Ranking nanobody variants against a bacterial nucleotidyl transferase domain

A tryptophan on a helix stands out at this site, among phenylalanines and acidic side chains spread over helices and strands. The target is a bacterial polymerase nucleotidyl transferase domain-containing protein, and the binder is a 118-residue nanobody.

Target sequence: MTDQQTNDILIELKNKILQKYKLTEMRLFGSRARGDSGRHSDIDIFVRISDVNRATEEAVFDLAYETELAYNCLIDIFVFDDKALGGIHFWTPVYQNILREGLVI

Starting nanobody: EVQLVESGGGVVQPGGSLRLSCAASGFRFRYYIMAWYRQAAGIERELIASILTARYIDYVDSVKGRFTISRDNSENTMYLQMNSLRAEDTGLYYCARIGFYDYIYIYWGQGTLVTVSS

Folding the sequences together gives this model.
Amino acid sequence: MTDQQTNDILIELKNKILQKYKLTEMRLFGSRARGDSGRHSDIDIFVRISDVNRATEEAVFDLAYETELAYNCLIDIFVFDDKALGGIHFWTPVYQNILREGLVI
Amino acid sequence: EVQLVESGGGVVQPGGSLRLSCAASGFRFRYYIMAWYRQAAGIERELIASILTARYIDYVDSVKGRFTISRDNSENTMYLQMNSLRAEDTGLYYCARIGFYDYIYIYWGQGTLVTVSS
Repeated sequence: MTDQQTNDILIELKNKILQKYKLTEMRLFGSRARGDSGRHSDIDIFVRISDVNRATEEAVFDLAYETELAYNCLIDIFVFDDKALGGIHFWTPVYQNILREGLVI
Repeated sequence: EVQLVESGGGVVQPGGSLRLSCAASGFRFRYYIMAWYRQAAGIERELIASILTARYIDYVDSVKGRFTISRDNSENTMYLQMNSLRAEDTGLYYCARIGFYDYIYIYWGQGTLVTVSS
């Protein structure tokens, strides 16, 4: 899967999330963002959404799964609530790595 | 139903090694942060290691360099390789699933006992 194909898939997924939820940030991270991915590397994405609950989280997972099926790819999606990023200590190194390496979609 | 089943605990001498496993089911394993906690007698559970991906791992200082957390998303399993074990590592070791929005609802396994004694 090329970088252009990955970007097109992520824009489609972003638009689907935006139709239903207040998406405040979406970033590609991991090997594809660093530029050291192979054709079969997972697509690692971070999404930040306002007012997440279990139903929101499951719906976003479903959208990612549908995208995997449609494009025959593997998507690892990590859903964060806006309110959680300010207070969770052990998440700070992970979030800082995403900011440093990640590409805003 | 979310299930987390720990295994691999046992009795080991100081300096020894154990490998813990956590078999997960009932949820989309690869979408969640997984963690190991431990609990010594009379003490609250403490976070010792957590993993998002192979490149996004965190450890408490007391286990750095001795313990290695890993996960296999294709087998829905998380591992903890524990080397250079010490008496203070004795306790119940719990597998945990952590949701970022639902922080207070950490799902716990039953625990596996690690005893480090001569």

Every structure and effect on binding here is a computed estimate, and none has been measured. Residues are numbered sequentially along each chain, without an antibody numbering scheme. Each step mutates the best nanobody so far, called the reference, and is compared with it.

1. Q: What does R28Y in CDR1 do? A: It is expected to hurt. In the starting binder, Arg28 forms salt bridges with target Glu58 and Asp62 and rests against Phe61. Tyrosine cannot supply that positive charge, a plausible cause, although the variant cannot be placed reliably. The start remains the reference.

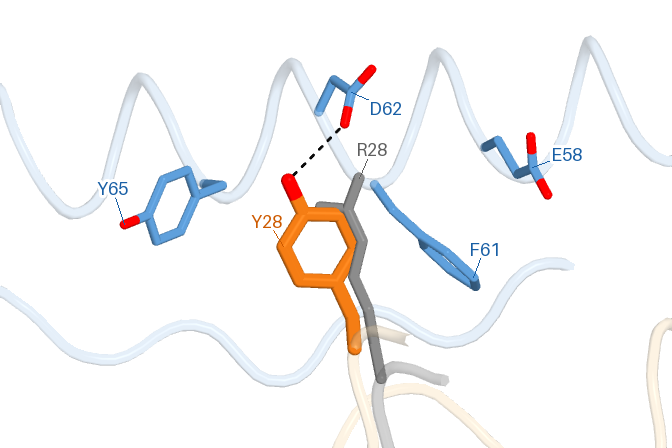
R28Y near target Glu58, Phe61 and Asp62, with the old side chain gray, the new one orange and target residues blue. Dashes in these pictures mark polar contacts in a single prediction; some don't hold up in repeat predictions, and the text doesn't count them.

2. Q: How does R28H+Y56R+F100E, spanning all three CDRs, fare? A: The modelled interaction gets weaker, and the reference stays. Besides Arg28, the binder gives up Tyr56, which meets target Phe29, Asn97 and Glu101, and Phe100, which lies against target Phe80 and Ile88. Glutamate probably suits that greasy patch poorly, but the pose is uncertain and no single mutation can be blamed.

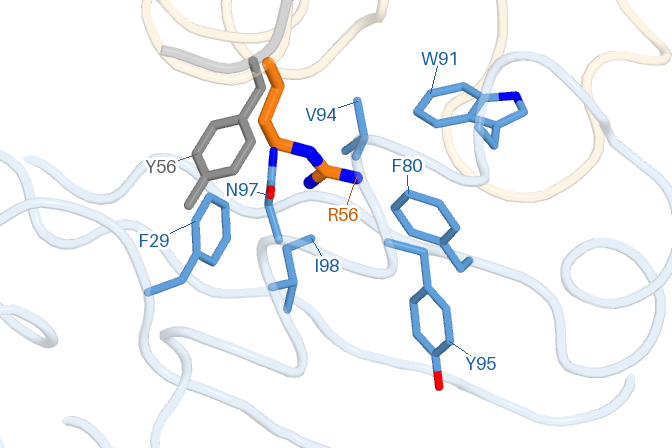
Y56R, overlaid on the earlier pose, near target Phe29, Val94 and Asn97.

3. Q: What follows from Y103G in CDR3? A: It is predicted to be advantageous and is carried forward. Binder Tyr103 has no consistent partner, and glycine only grazes target Asp81 and Ala84. However, neighbouring binder Asp102 gains a backbone-to-backbone hydrogen bond with target Val52, suggesting that glycine's flexibility lets the loop settle.

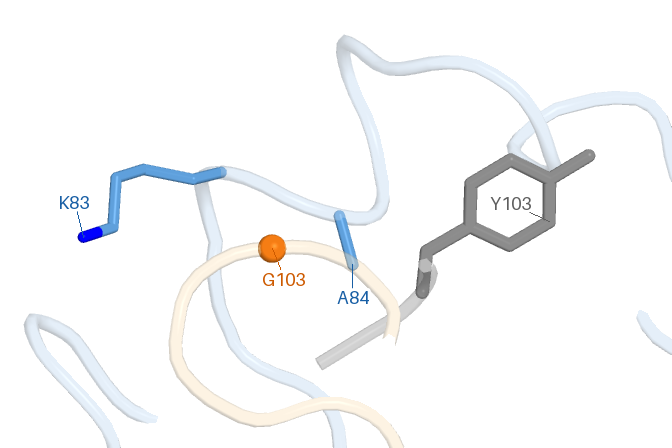
Y103G near target Lys83 and Ala84, with the old binder overlaid on the new pose.

4. Q: And G103L at the same position? A: It is expected to hurt, so glycine stays. Leucine finds no lasting contact, binder Asp102 loses its bond to target Val52, and binder Ile104 leaves target Ala84. This position seems to matter through the shape of the loop.

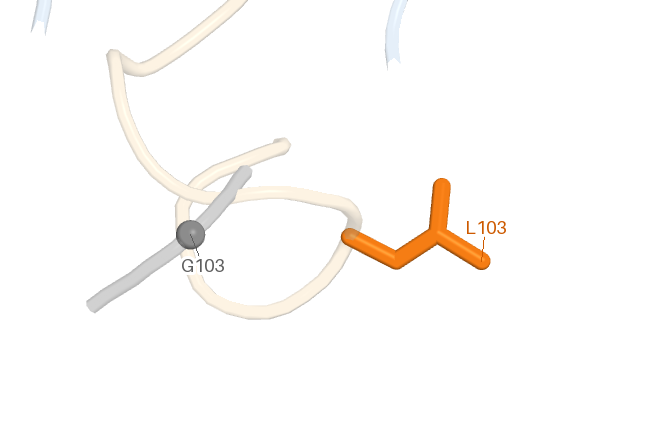
G103L, with the old binder overlaid on the new pose and no target residue close enough to draw.

5. Q: What is the effect of Y31K in CDR1? A: The modelled interaction weakens, and the mutation is dropped. Binder Tyr31 lies against target Phe61, Asp76 and Ile77. Lysine keeps Phe61 and Ile77 and hydrogen-bonds to the target's Ile75 backbone, but binder Arg28 loses its salt bridge to target Glu58. A flexible chain may fill this space less well than a ring.

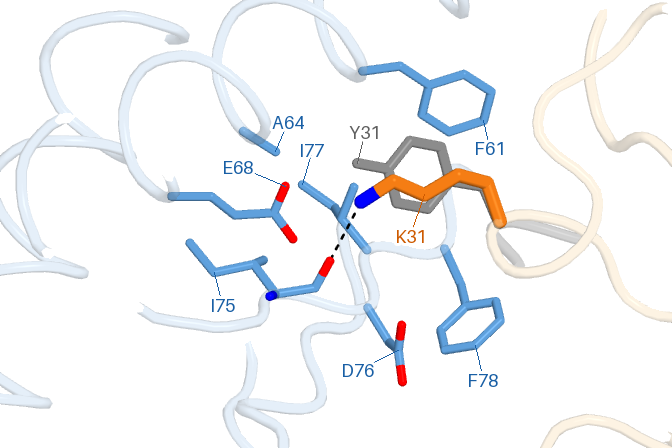
Y31K beside target Phe61, Ile75, Asp76 and Ile77.

6. Q: What about Y31L+Y56F+I106V, one in each CDR? A: The set is predicted to be very damaging and is discarded, with no dependable pose. Binder Tyr56 hydrogen-bonds to target Glu101 and the Gly30 backbone, and phenylalanine lacks its hydroxyl. The binder's Tyr31 ring also goes, while its Ile106 has no stable contact to lose. Either tyrosine could account for the loss.

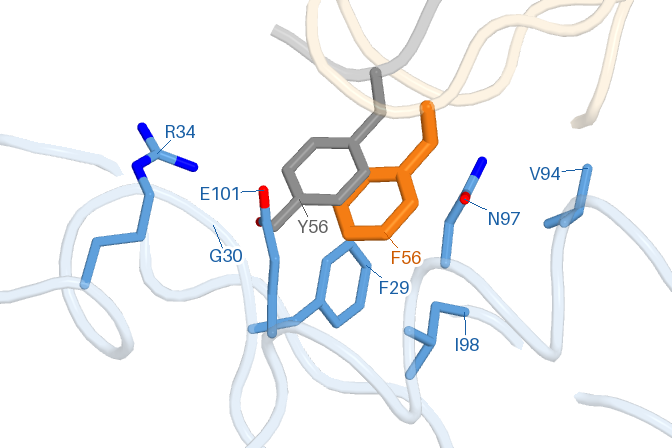
Y56F near target Phe29, Gly30 and Glu101.

7. Q: How does Y31R compare with the reference? A: It is expected to hurt, so tyrosine remains. Arginine still touches target Phe61 and Ile77 and bonds to the backbone of Ile75 and Ile77, but no longer lies against Asp76. As with lysine, added hydrogen bonds apparently cannot replace the tyrosine's fit.

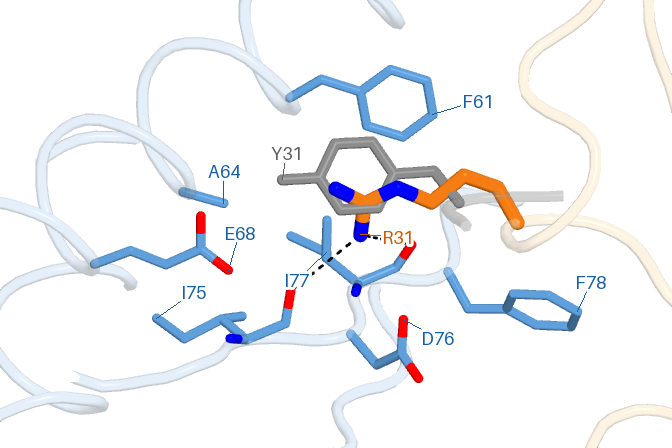
Y31R beside target Phe61, Ile75 and Ile77.

8. Q: What comes of R28L+Y56V+I104P? A: The modelled interaction gets much weaker, and none is kept. The mutations remove the binder's Arg28 charge and Tyr56 ring, and replace its CDR3 Ile104, which contacts target Ala84 and Ile88. Proline could also distort that loop, but the variant has no trustworthy placement and the causes cannot be separated.

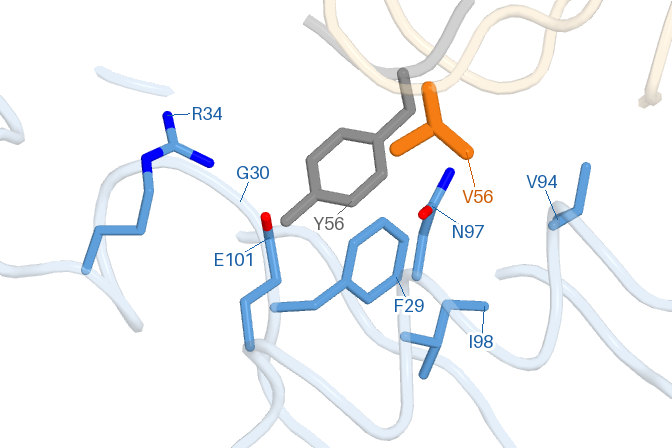
Y56V near target Phe29, Asn97, Ile98 and Glu101.

9. Q: What does L52K in CDR2 do? A: It is expected to help and joins the reference. Binder Leu52 sits among target Phe29, Phe78, Val94 and Ile98. Lysine lies against target Phe78 and Trp91, forms a salt bridge with Asp76 and bonds to the Ile77 backbone. Its hydrocarbon stem and charged tip seem to suit this border between greasy and acidic surfaces. The pose shifts: binder Tyr31 gains target Ala64 and Tyr65, binder Arg28 trades target Glu58 and Phe61 for Tyr65, and binder Arg30 releases target Asp76.

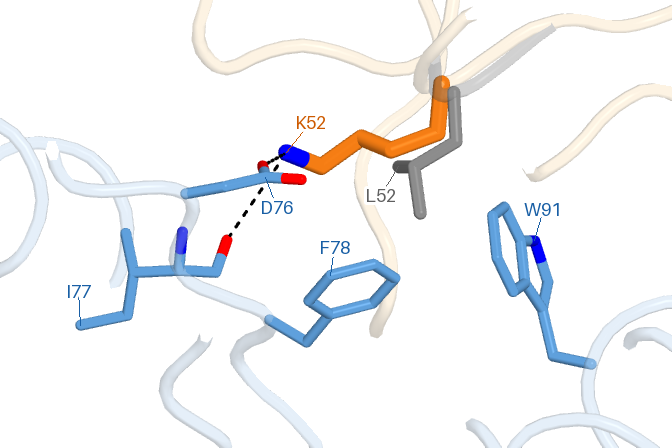
L52K near target Asp76, Ile77, Phe78 and Trp91, with the old binder overlaid on the new pose.

10. Q: How does Y31H+A54S+Y56L, in CDR1 and CDR2, turn out? A: It is predicted to be severely damaging and is set aside. Of binder Tyr31's broad contacts, histidine retains only target Phe61. Binder Leu56 keeps target Phe78 but loses Phe29, Trp91 and Val94, while binder position 54 has no steady partner either way. Binder Lys52 and Arg55 also lose salt bridges. The loss of both large rings is the likeliest cause.

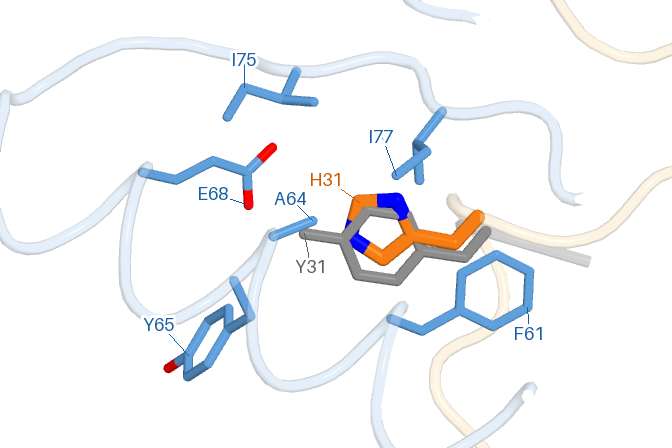
Y31H beside target Phe61, Ala64, Tyr65 and Glu68.

11. Q: What does Y31H do alone? A: The modelled interaction gets weaker, so the reference stands. Histidine reaches target Phe61 and Tyr65 but lacks tyrosine's hydrogen bonds to Glu68 and the Tyr65 backbone. Binder Phe100 also leaves target Phe78 and Phe80. The drop is smaller than in step 10, implying that A54S, Y56L or both add harm there.

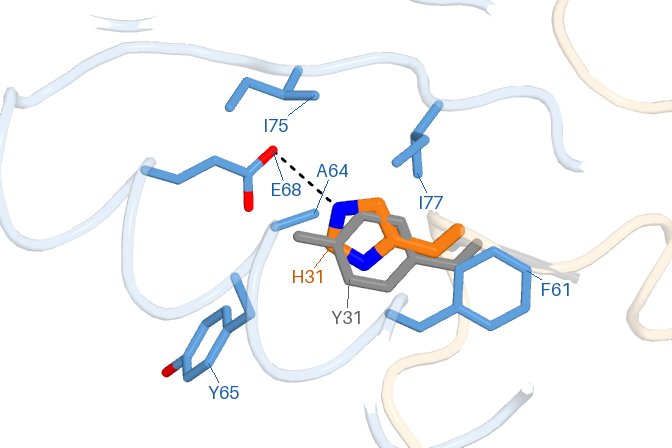
Y31H near target Phe61, Tyr65, Glu68 and Ile77.

12. Q: What happens with D58F in CDR2? A: It is predicted to be tolerated, with little change, and is not adopted. Both side chains lean on target Phe90, so a ring seems to add little. Target Asp76 switches from binder Lys52 to binder Arg30, perhaps an even trade.

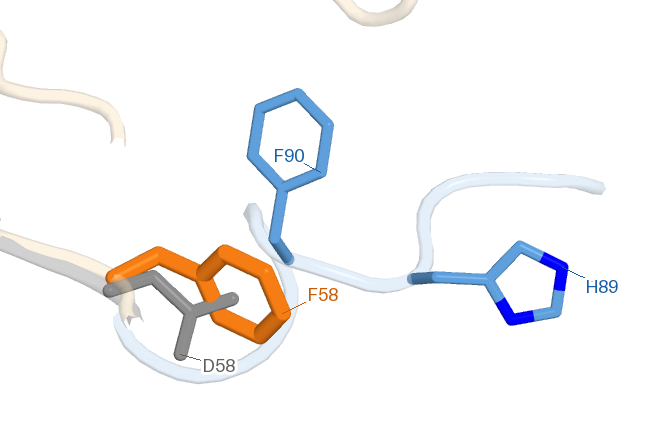
D58F beside target His89 and Phe90.

13. Q: Where does Y31M+T53K+D58W rank? A: It is expected to hurt and is left behind. In the binder's CDR2, Thr53 only brushes target Asp76, whereas lysine forms salt bridges with Asp42, Asp44 and Asp76. Binder Trp58 still meets target Phe90. Binder Met31, however, loses tyrosine's hydrogen bonds and its contact with target Ile77, which may outweigh the new charge pairs.

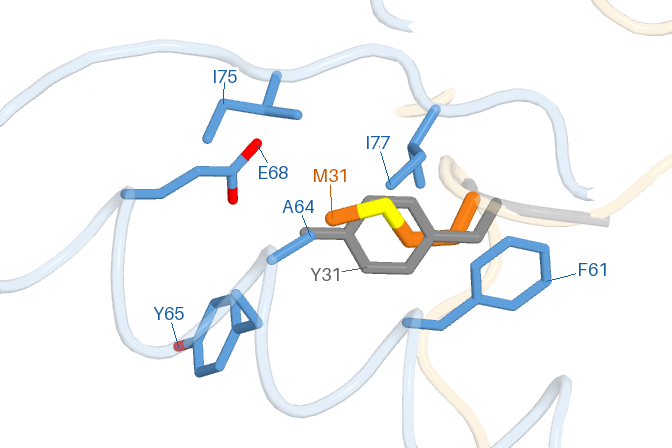
Y31M beside target Phe61, Ala64, Tyr65 and Glu68.

14. Q: What results from I33V+G99S+Y107F, in CDR1 and CDR3? A: The modelled interaction gets much stronger, and all three enter the reference. Binder Ser99 hydrogen-bonds to target Glu57, which glycine scarcely reaches. Binder Val33 gives up target Trp91 and just grazes Phe78, and binder Phe107 leaves target Arg54. Binder Phe100 exchanges target Glu57 and Phe78 for a backbone pairing with Asp81, and binder Arg55 gains a salt bridge to target Asp42. The new polar contacts may explain the gain, but no mutation is tested alone.

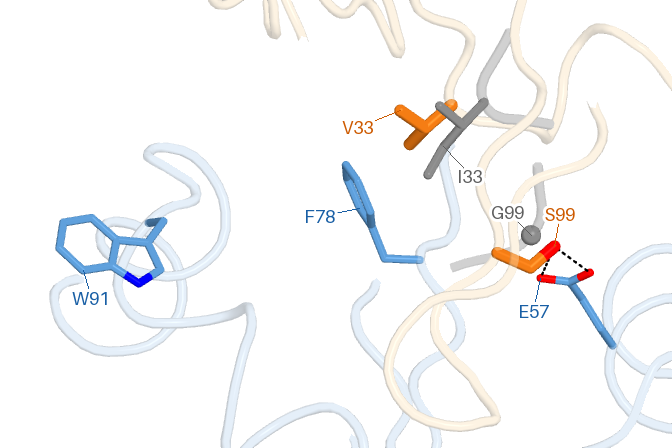
I33V and G99S with target Glu57, Phe78 and Trp91.

15. Q: How does R28L+D58N+F100L fare? A: It is predicted to be damaging, and the reference is unchanged. Binder Leu28 touches target Phe61 but cannot pair with Asp62. Binder Leu100 meets target Phe80 and Trp91 but loses Ile88 and the Asp81 backbone bond. A new bond from binder Asn58 to the target's Phe90 backbone apparently does not compensate.

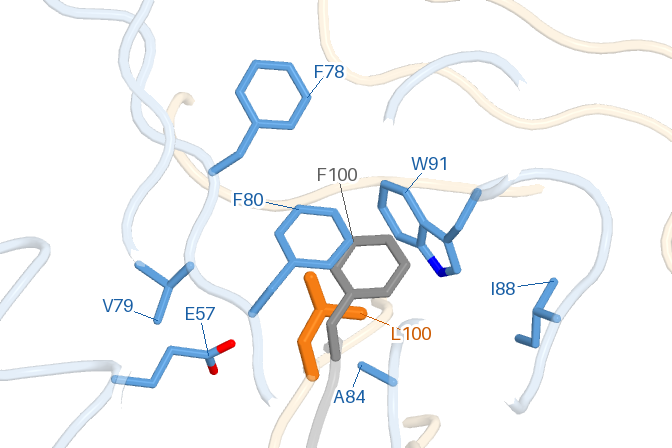
F100L near target Phe80, Ile88 and Trp91.

16. Q: What does Y56R do by itself? A: The modelled interaction stays about the same, and tyrosine is retained. Binder Tyr56 now rests on target Phe29 and Val94 and hydrogen-bonds to Asp44. Arginine lies against target Phe29 and Phe78 and forms salt bridges with Asp44 and Asp76. Binder Arg55 loses its own bridge to target Asp76, so gains and losses may cancel.

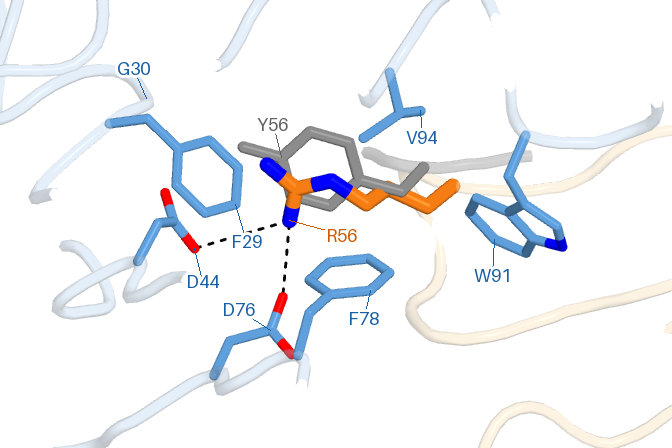
Y56R among target Phe29, Asp44, Asp76 and Phe78.

17. Q: What is the outcome of V33K+Y56L+F100S? A: It is expected to hurt greatly and is not kept. Binder Lys33 finds no stable partner, binder Leu56 loses target Phe29 and Asp44, and binder Ser100 leaves target Phe80, Asp81 and Ile88 for a backbone hydrogen bond to Glu57. The pose shifts, and binder Arg55 loses salt bridges. Removing two aromatic anchors plausibly unseats the binder, though the lysine may contribute.

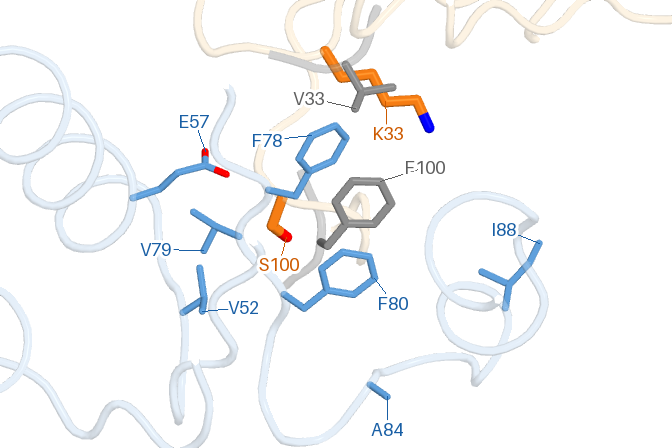
F100S and V33K with target Glu57, Phe78, Phe80 and Ile88.

18. Q: What does Y31V do? A: It is predicted to be damaging, so tyrosine stays. Valine keeps only target Phe61, losing Ala64, Tyr65, Glu68 and Ile77. It is probably too short to span this surface, and its side chain cannot form hydrogen bonds.

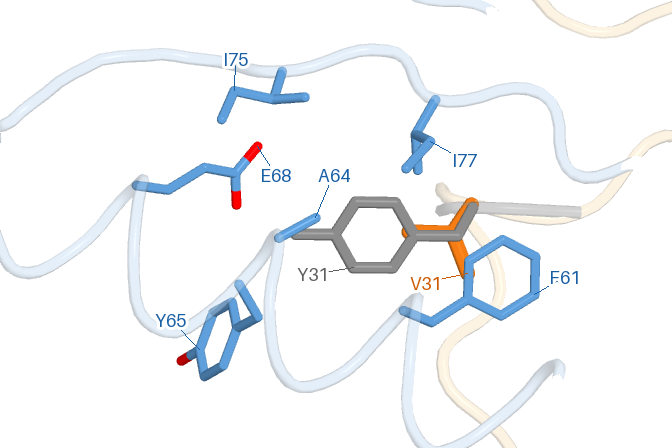
Y31V near target Phe61, Ala64, Tyr65 and Glu68.

The best design overall is the reference from step 14. It carries I33V+L52K+G99S+Y103G+Y107F, its interface is predicted with confidence, and its modelled interaction is much stronger than the start's.

Final nanobody: EVQLVESGGGVVQPGGSLRLSCAASGFRFRYYVMAWYRQAAGIERELIASIKTARYIDYVDSVKGRFTISRDNSENTMYLQMNSLRAEDTGLYYCARISFYDGIYIFWGQGTLVTVSS

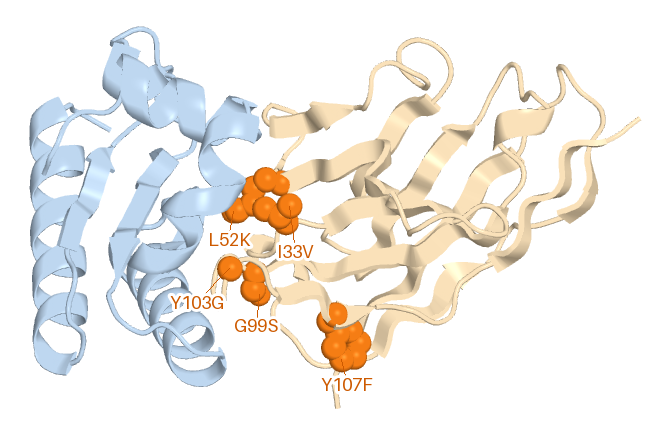
The whole final complex, with the target pale blue, the binder pale orange and side chains that differ from the start as orange spheres.

Against this target, the predictions favor aromatic anchors flanked by positive charges. In the binder's CDR1, they favor Tyr31, which spans target Phe61, Ala64, Tyr65 and Ile77 and bonds to Glu68; every variant replacing it ranks lower. Binder Arg28 and Arg30 pair with target Asp62 and Glu68, respectively. In CDR2, binder Lys52 and Arg55 meet the target's acidic patch of Asp42, Asp44 and Asp76, while binder position 56 appears to need a large side chain with a polar tip, such as tyrosine or arginine.

In CDR3, the predictions favor flexible glycine at binder position 103 and Phe100 against target Phe80 and Ile88. They also favor binder Ser99 facing target Glu57, though the evidence for binder positions 99 and 100 comes only from combined mutations. They argue against removing the binder's Arg28 charge, shrinking several anchors together, or giving up its Tyr31 in exchange for extra salt bridges elsewhere.